Fitting an antibody Fv to 8-oxo-dGTP diphosphatase

This site on an alphaproteobacterial 8-oxo-dGTP diphosphatase mixes acidic, basic and hydrophobic side chains at close quarters. A binder has to cover the nonpolar surface while compensating for any charges it strips of water. All structures and binding outcomes here were computed, and none was measured.

The target sequence was: MPTPFRPRTLLVSAGILINSSNEVLLAQRPEGKALAGRWEFPGGKVEAPESPEDGLIRELQEEIGVTVAIEALEPFTFVSENCGAFHLLMPLYLIRKWEGTPIGREGQALEWAPVSTLGDYSMPKPDLPLIPKLQERLG

The starting Fv was: VH: EVQLQQSGAELVKPGASVKLSCTSSGFLSDDFLNQWVKQRPEEGLEWIGRIKPGDGDTKYDPKFQGKATITVDTSSNTAYLQLNSLTSEDTALYYCTRYFDFKIFDYDYWGQGTLVTVSA VL: DIQMTQSPASLSASVGETVTITCRASGNFKKSLSWFQQKQGKSPQLLVYSTSILADGVPSRFSGSGSGTQYSLKINSLQPEDFGTYYCQHSKNYLYTFGGGTKLEIK

The two are predicted to dock like this:
């Protein structure tokens, strides 16, 4: 059966890890790709049949080596944005508790950023609206 | 849906210049990287360079420094490749491509290619 | 600085066979390696990115692997539509490099 010709929705979940100093974790992709050098909240594509929560838990373990219990995921907001080729739908979760020490397992650099400094980072466009929301929530 | 439409084939003389175009048929986020790729007949792919449409930052493979100039007109969703001082080595199919990578998800678009033939 | 050797340059195989294509680098790619497929008369398309992640719509008979300086693309149970040319691609310092290509033919 042919699929519709309109853009598909891409489901990506992301986590905002908050440490005891009220800083948030940013990850910078390895160099050489289109968005390389940009700082982003960690996360990834939700793969069927995962829930967004289970997908995020898997991605955090794979990317930064932390284990997060499902009850530690606090729903925060979502991004819904037309990117042309696809429509991005990205639920975001606040996370204050995890096991392990974050480390960039796929070559990422990791940095803890005070919420007040988030505007100093070069971030992908879908992540930019999160900055004022985080500053209001954590500020 | 969104397609990259490249300008038509070019037949040019050695020493001339040519400017190829690549237009998106619909909206694309300016987070997509604009790239150009060369493919000579019966040969492999050679990356020429890229431009970021948001800030105009360019990078070129050293082989194409001075040979190629990549520009973008964001108002018309069009990227351009200018090739200077053409020789028979420049006879090739030239592809434009857009590339997006976000939270470990990569996605690409490719144009249909523009054949440039350099002939005396 | 960035040097890549893709092997073999040419490969003949029958439908149903399993093949492996290799891309070797002069330095550590940090898993920033992609594979592209180009069918005869068509534009290239992204097949695998980040070493092992399949692009949308790519069948599971394709798999990528590798780390450091050596990477591979494996195609299980070849289908008629898999014949064509395969390229690895690496990027460093915002410069991109394609491998020399592997032409996969029916025989």

Numbering runs sequentially along each chain, without an antibody scheme. Binder residues are labelled heavy-chain or light-chain, and their contact partners belong to the target. Each trial was built on, and compared with, the best design so far, called the template.

Trial 1 made light-chain S91V, replacing a CDR-L3 serine that lay against target G32 and hydrogen-bonded to its backbone. The variant was predicted to bind less avidly than the template. It could not be placed reliably, but valine has no hydroxyl to make that bond, and its branched shape may have fitted poorly.

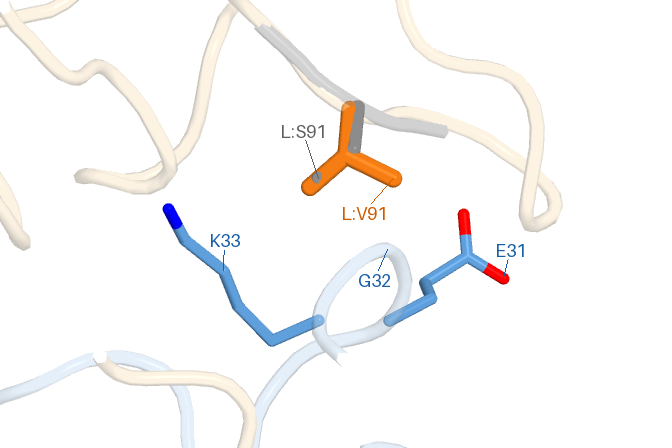
Light-chain S91V is laid onto the earlier design's pose near target E31, G32 and K33, with the old side chain gray, the new one orange and target residues blue. In every panel, a dashed line is a polar contact in that particular model; some don't hold up in repeat predictions, and the text doesn't count them.

Trial 2 combined heavy-chain K103R + light-chain S34L + light-chain N93D. The CDR-H3 lysine ran past target V12, A14, G43 and M90, formed salt bridges with E40 and D127, and hydrogen-bonded to the F41 backbone. The serine hydrogen-bonded to K33, and the asparagine grazed E31. Predicted affinity diminished, and no dependable pose emerged. Arginine's broad guanidinium may not have suited the lysine's pocket, although any of the substitutions could have been responsible.

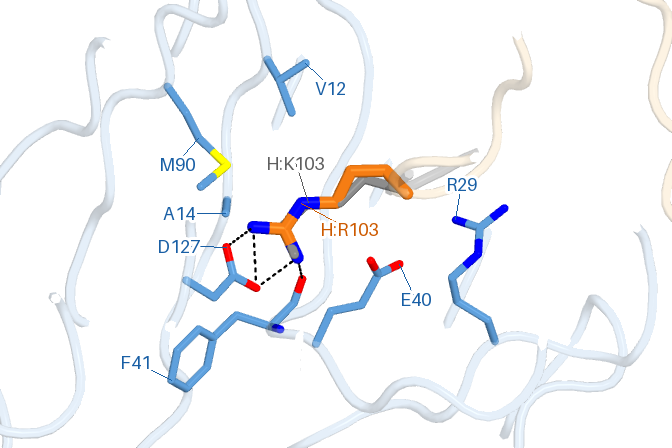
Heavy-chain K103R is shown with target V12, E40, F41, M90 and D127.

Trial 3 made heavy-chain D106N in CDR-H3, where the aspartate paired with target R29 and K33. The change hurt predicted binding badly. The new pose was uncertain, but asparagine keeps nearly the same shape, so the lost negative charge was the likely cause.

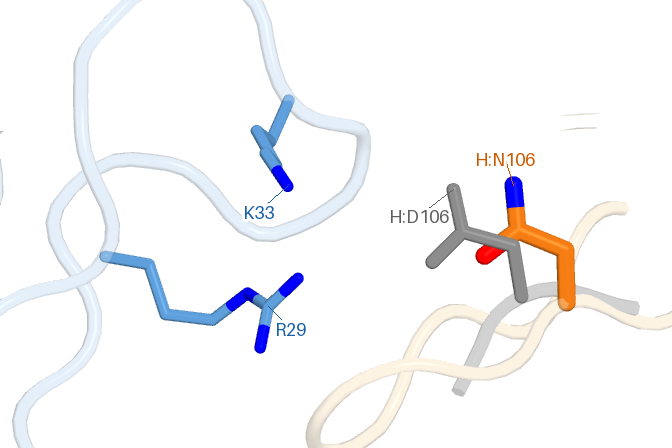
Heavy-chain D106N is shown with target R29 and K33.

Trial 4 combined heavy-chain K52Y + heavy-chain D101E + light-chain K92Y. The CDR-H2 lysine brushed target A34, and the CDR-L3 lysine brushed E31 and G32. The CDR-H3 aspartate formed a salt bridge with R29 and hydrogen-bonded to the backbone of A34 and L35. This variant was computed to bind far more strongly and became the template.

Heavy-chain Y52 now rested against target R38. The longer glutamate gave up the backbone bonds but paired with both R29 and K33. Light-chain Y92 had no consistent partner, and light-chain Y96 stopped packing against G32. Removing two lysines near a basic stretch of the target may also have helped, but no substitution could be credited alone.

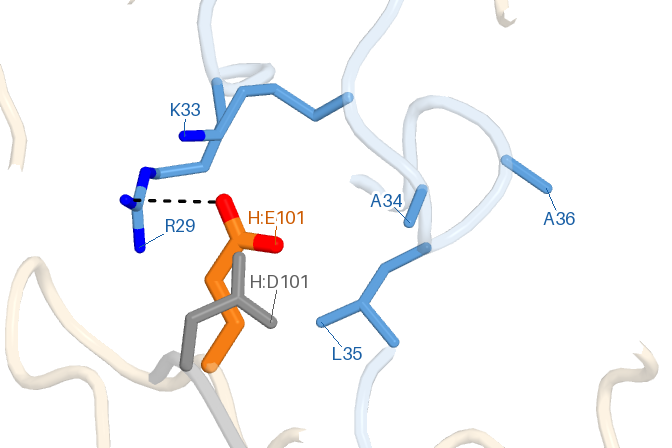
Heavy-chain D101E is shown with target R29, K33, A34 and L35.

Trial 5 made heavy-chain L33M, at a CDR-H1 leucine that touched target A34 and L35. Here the prediction was tighter binding, and the substitution joined the template. The methionine itself made no lasting target contact. Elsewhere, heavy-chain S29 gained a backbone-to-backbone hydrogen bond with C83 and heavy-chain I104 reached E106, while heavy-chain E101 lost its packing against K33. The more flexible side chain may have helped indirectly, by letting the loops settle differently.

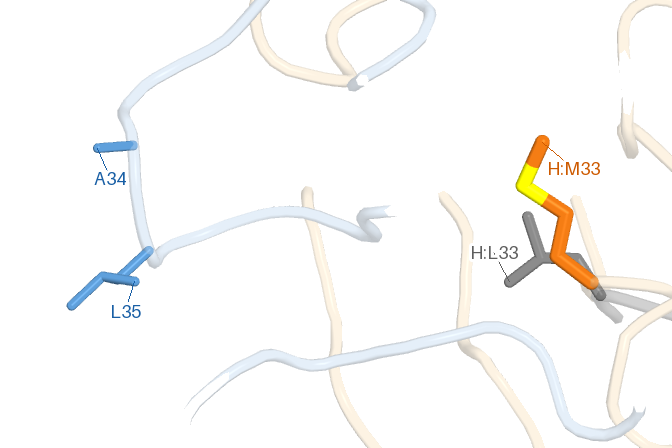
Heavy-chain L33M is shown with target A34 and L35.

Trial 6 combined heavy-chain Y99L + heavy-chain K103P + light-chain Y94N. The heavy-chain tyrosine had no regular target partner, and the lysine bridged E40 and D127. The light-chain tyrosine lay across P30, G37 and R38, hydrogen-bonding to the R38 backbone. The variant was expected to bind far less avidly, and its placement was unresolved. Proline removes both the charge and the backbone NH, a plausible cause, though the tyrosine losses may also have counted.

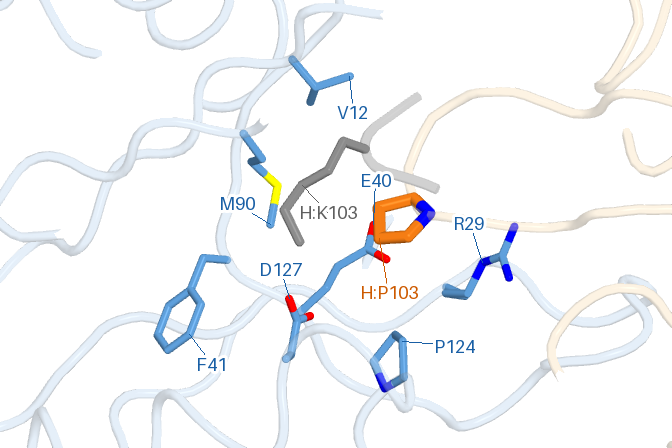
Heavy-chain K103P is shown with target V12, E40, F41, M90 and D127.

Trial 7 combined heavy-chain D30E + light-chain S91N + light-chain Y94N. In this template the aspartate had no stable contact, the serine touched target P30, and the tyrosine covered P30, G37 and R38. Predicted affinity fell sharply. The asparagines hydrogen-bonded to the backbone of P30 and E31, respectively, and the glutamate skimmed K125. However, heavy-chain K103 lost its salt bridge to E40, heavy-chain K59 approached target K33, and heavy-chain E101 approached target E31. The lost bridge and these like-charge encounters probably outweighed the new bonds.

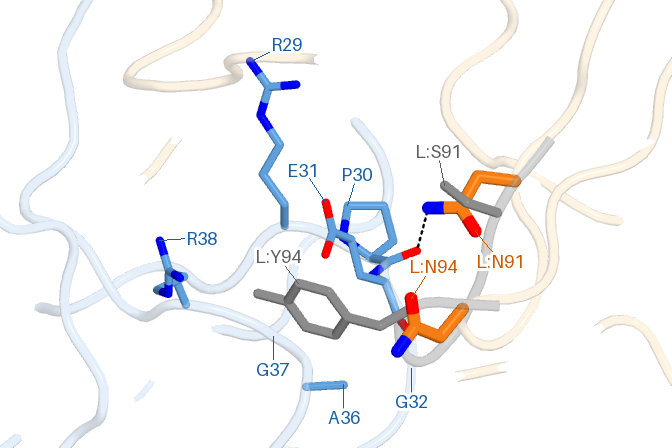
Light-chain Y94N and S91N are shown with target P30, E31, G37 and R38.

Trial 8 made heavy-chain D31S. This CDR-H1 aspartate, although near acidic target E81, paired with R38, touched P124 and K125, and hydrogen-bonded to the K125 backbone. The change greatly weakened modelled binding. Serine only grazed E81, K125 and P126, and a new salt bridge from heavy-chain D30 to K125 did not compensate. The carboxylate had probably anchored the loop.

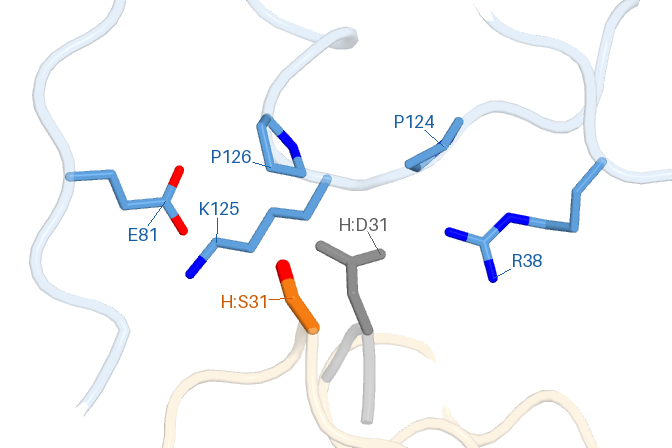
Heavy-chain D31S is shown with target R38, E81, P124, K125 and P126.

Trial 9 made light-chain S91D, at the serine resting against target P30. The variant was computed to bind far less strongly. The aspartate nevertheless gained a salt bridge with K33 and a backbone hydrogen bond with A34, and other ion pairs appeared. Meanwhile light-chain S50 lost its bond to R29, and heavy-chain D31 and I104 lost packing against P124 and E106, respectively. These exchanges did not clearly explain so large a drop.

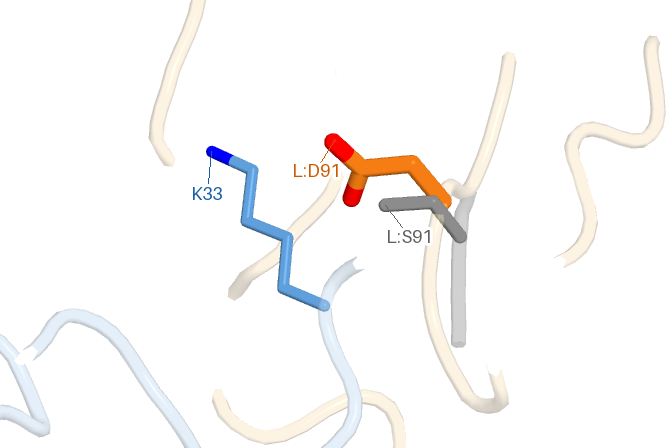
Light-chain S91D is shown beside target K33, with the old binder laid onto the new pose.

Trial 10 combined heavy-chain D31L + heavy-chain Y99L + light-chain Y94N. The aspartate and the light-chain tyrosine both engaged target R38, while the heavy-chain tyrosine had no persistent contact. The prediction was much looser binding. The pose shifted, leaving heavy-chain L31 against P126, heavy-chain L99 unengaged and light-chain N94 just reaching L35. Heavy-chain D55 picked up R38, but heavy-chain Y52 lost it. Removing the aspartate had already been costly alone and probably contributed again.

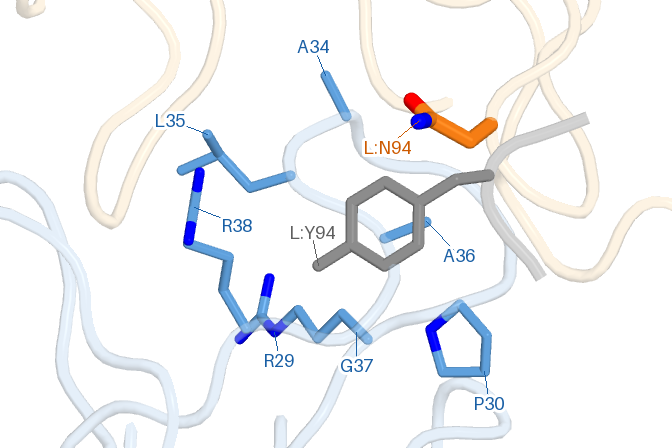
Light-chain Y94N is shown with target P30, L35, G37 and R38.

Trial 11 made heavy-chain N34I, at a CDR-H1 asparagine with no consistent target contact. The variant was expected to bind far less avidly. Isoleucine found no partner either, yet the binder moved, separating heavy-chain Y52 from R38 and breaking the bond between heavy-chain S29 and C83. The asparagine may have supported the loops from within the Fv.

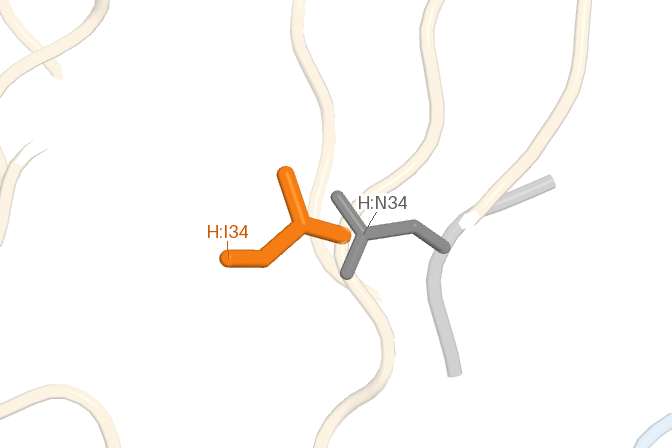
Heavy-chain N34I is shown with no target residue close enough to draw.

Trial 12 combined heavy-chain F100P + heavy-chain K103R + light-chain Y94F. The phenylalanine contacted target C83 and F86, the lysine bridged E40 and D127, and the tyrosine hydrogen-bonded to the R38 backbone. Computed affinity dropped steeply, with no trustworthy pose. Proline could have distorted CDR-H3, arginine could have crowded the pocket, or the missing hydroxyl could have mattered.

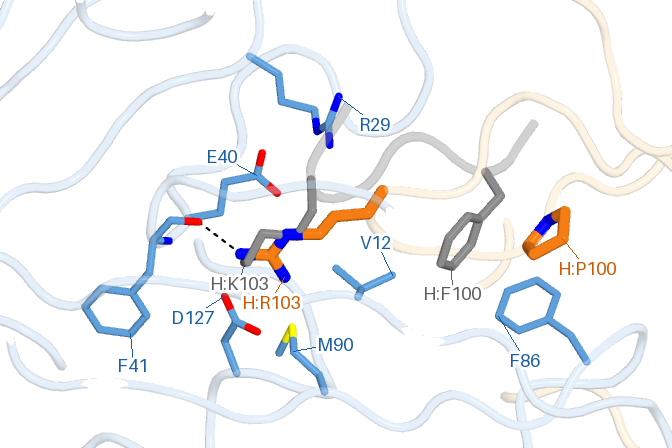
Heavy-chain K103R and F100P are shown with target E40, F41, F86, M90 and D127.

Trial 13 combined heavy-chain L28K + heavy-chain D31E + heavy-chain K103L. The leucine skimmed target C83, G84 and A85, the aspartate paired with R38, and the lysine with E40 and D127. The combination severely hurt predicted binding and left the pose undetermined. Leucine cannot pair with those two acids, which was a likely liability, though it was not tested alone.

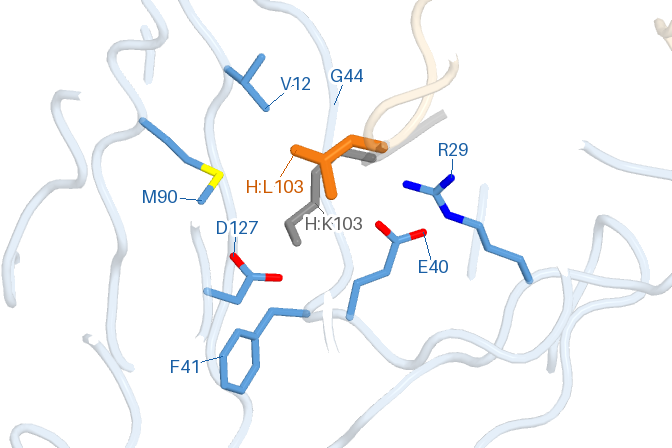
Heavy-chain K103L is shown with target V12, E40, F41, M90 and D127.

Trial 14 combined heavy-chain F102I + light-chain Y92K + light-chain Y94I. The CDR-H3 phenylalanine sat among target L88, M90, P124, P126 and D127. In this template light-chain Y92 touched E31 and G32, and light-chain Y94 covered P30, G37 and R38. The variant was modelled as binding far less strongly. Heavy-chain I102 kept only the prolines as partners, and neither new light-chain residue held a contact. Lost aromatic packing on both chains was the probable reason.

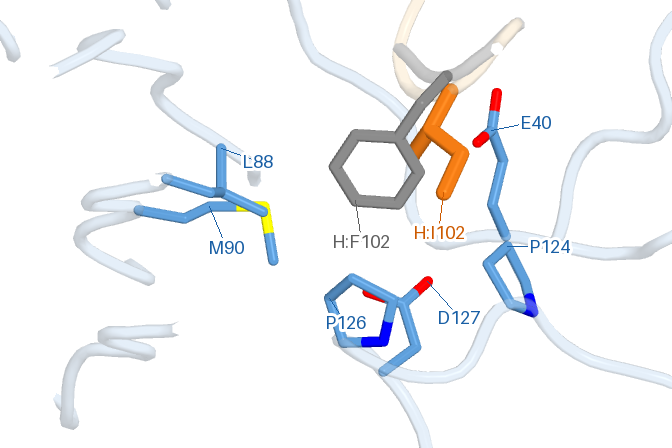
Heavy-chain F102I is shown with target L88, M90, P124, P126 and D127.

Trial 15 made heavy-chain L28S, at the CDR-H1 leucine that lightly brushed target C83, G84 and A85. Much looser binding was predicted. Serine grazed E81 and N82 in a shifted pose. Despite some new contacts, heavy-chain S29 left C83 and heavy-chain D31 lost its salt bridge to R38. The leucine's hydrophobic bulk may have held the loop in shape.

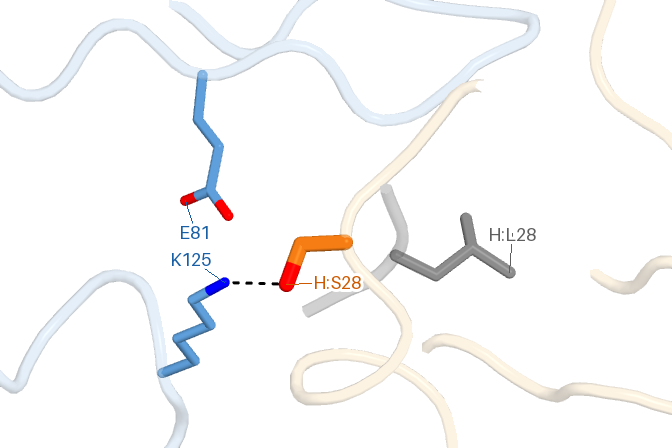
Heavy-chain L28S is shown near target E81 and K125, with the old binder laid onto the new pose.

The best design overall came from trial 5 and carried heavy-chain L33M + heavy-chain K52Y + heavy-chain D101E + light-chain K92Y. It had a confidently modelled interface and was predicted to bind far better than the starting Fv.

Its sequence was: VH: EVQLQQSGAELVKPGASVKLSCTSSGFLSDDFMNQWVKQRPEEGLEWIGRIYPGDGDTKYDPKFQGKATITVDTSSNTAYLQLNSLTSEDTALYYCTRYFEFKIFDYDYWGQGTLVTVSA VL: DIQMTQSPASLSASVGETVTITCRASGNFKKSLSWFQQKQGKSPQLLVYSTSILADGVPSRFSGSGSGTQYSLKINSLQPEDFGTYYCQHSYNYLYTFGGGTKLEIK

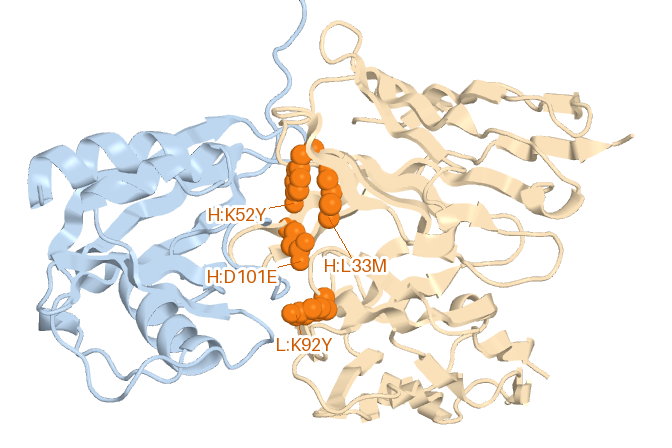
The whole final complex is shown with the target pale blue, the binder pale orange and side chains that differ from the start as orange spheres.

The predictions favored an interface centred on CDR-H3. Heavy-chain K103 reached past nonpolar residues to target E40 and D127, acidic heavy-chain E101 and D106 met R29, and aromatic heavy-chain F100, F102, F105 and Y107 covered the surface around F86, L88 and M90. On the flanks, they favored an aspartate at heavy-chain 31 for target R38 and a small serine at light-chain 91. Tyrosines at heavy-chain 52 and light-chain 92 and 94 also belonged to the favored design, although these, like heavy-chain 100 to 103, were varied only in combinations.

Residues with little target contact mattered too, with leucine, methionine and asparagine preferred at heavy-chain 28, 33 and 34. The predictions argued against neutralizing heavy-chain D31 or D106, replacing the pocket lysine, trimming contacting aromatics, or accepting a new salt bridge at the expense of established contacts.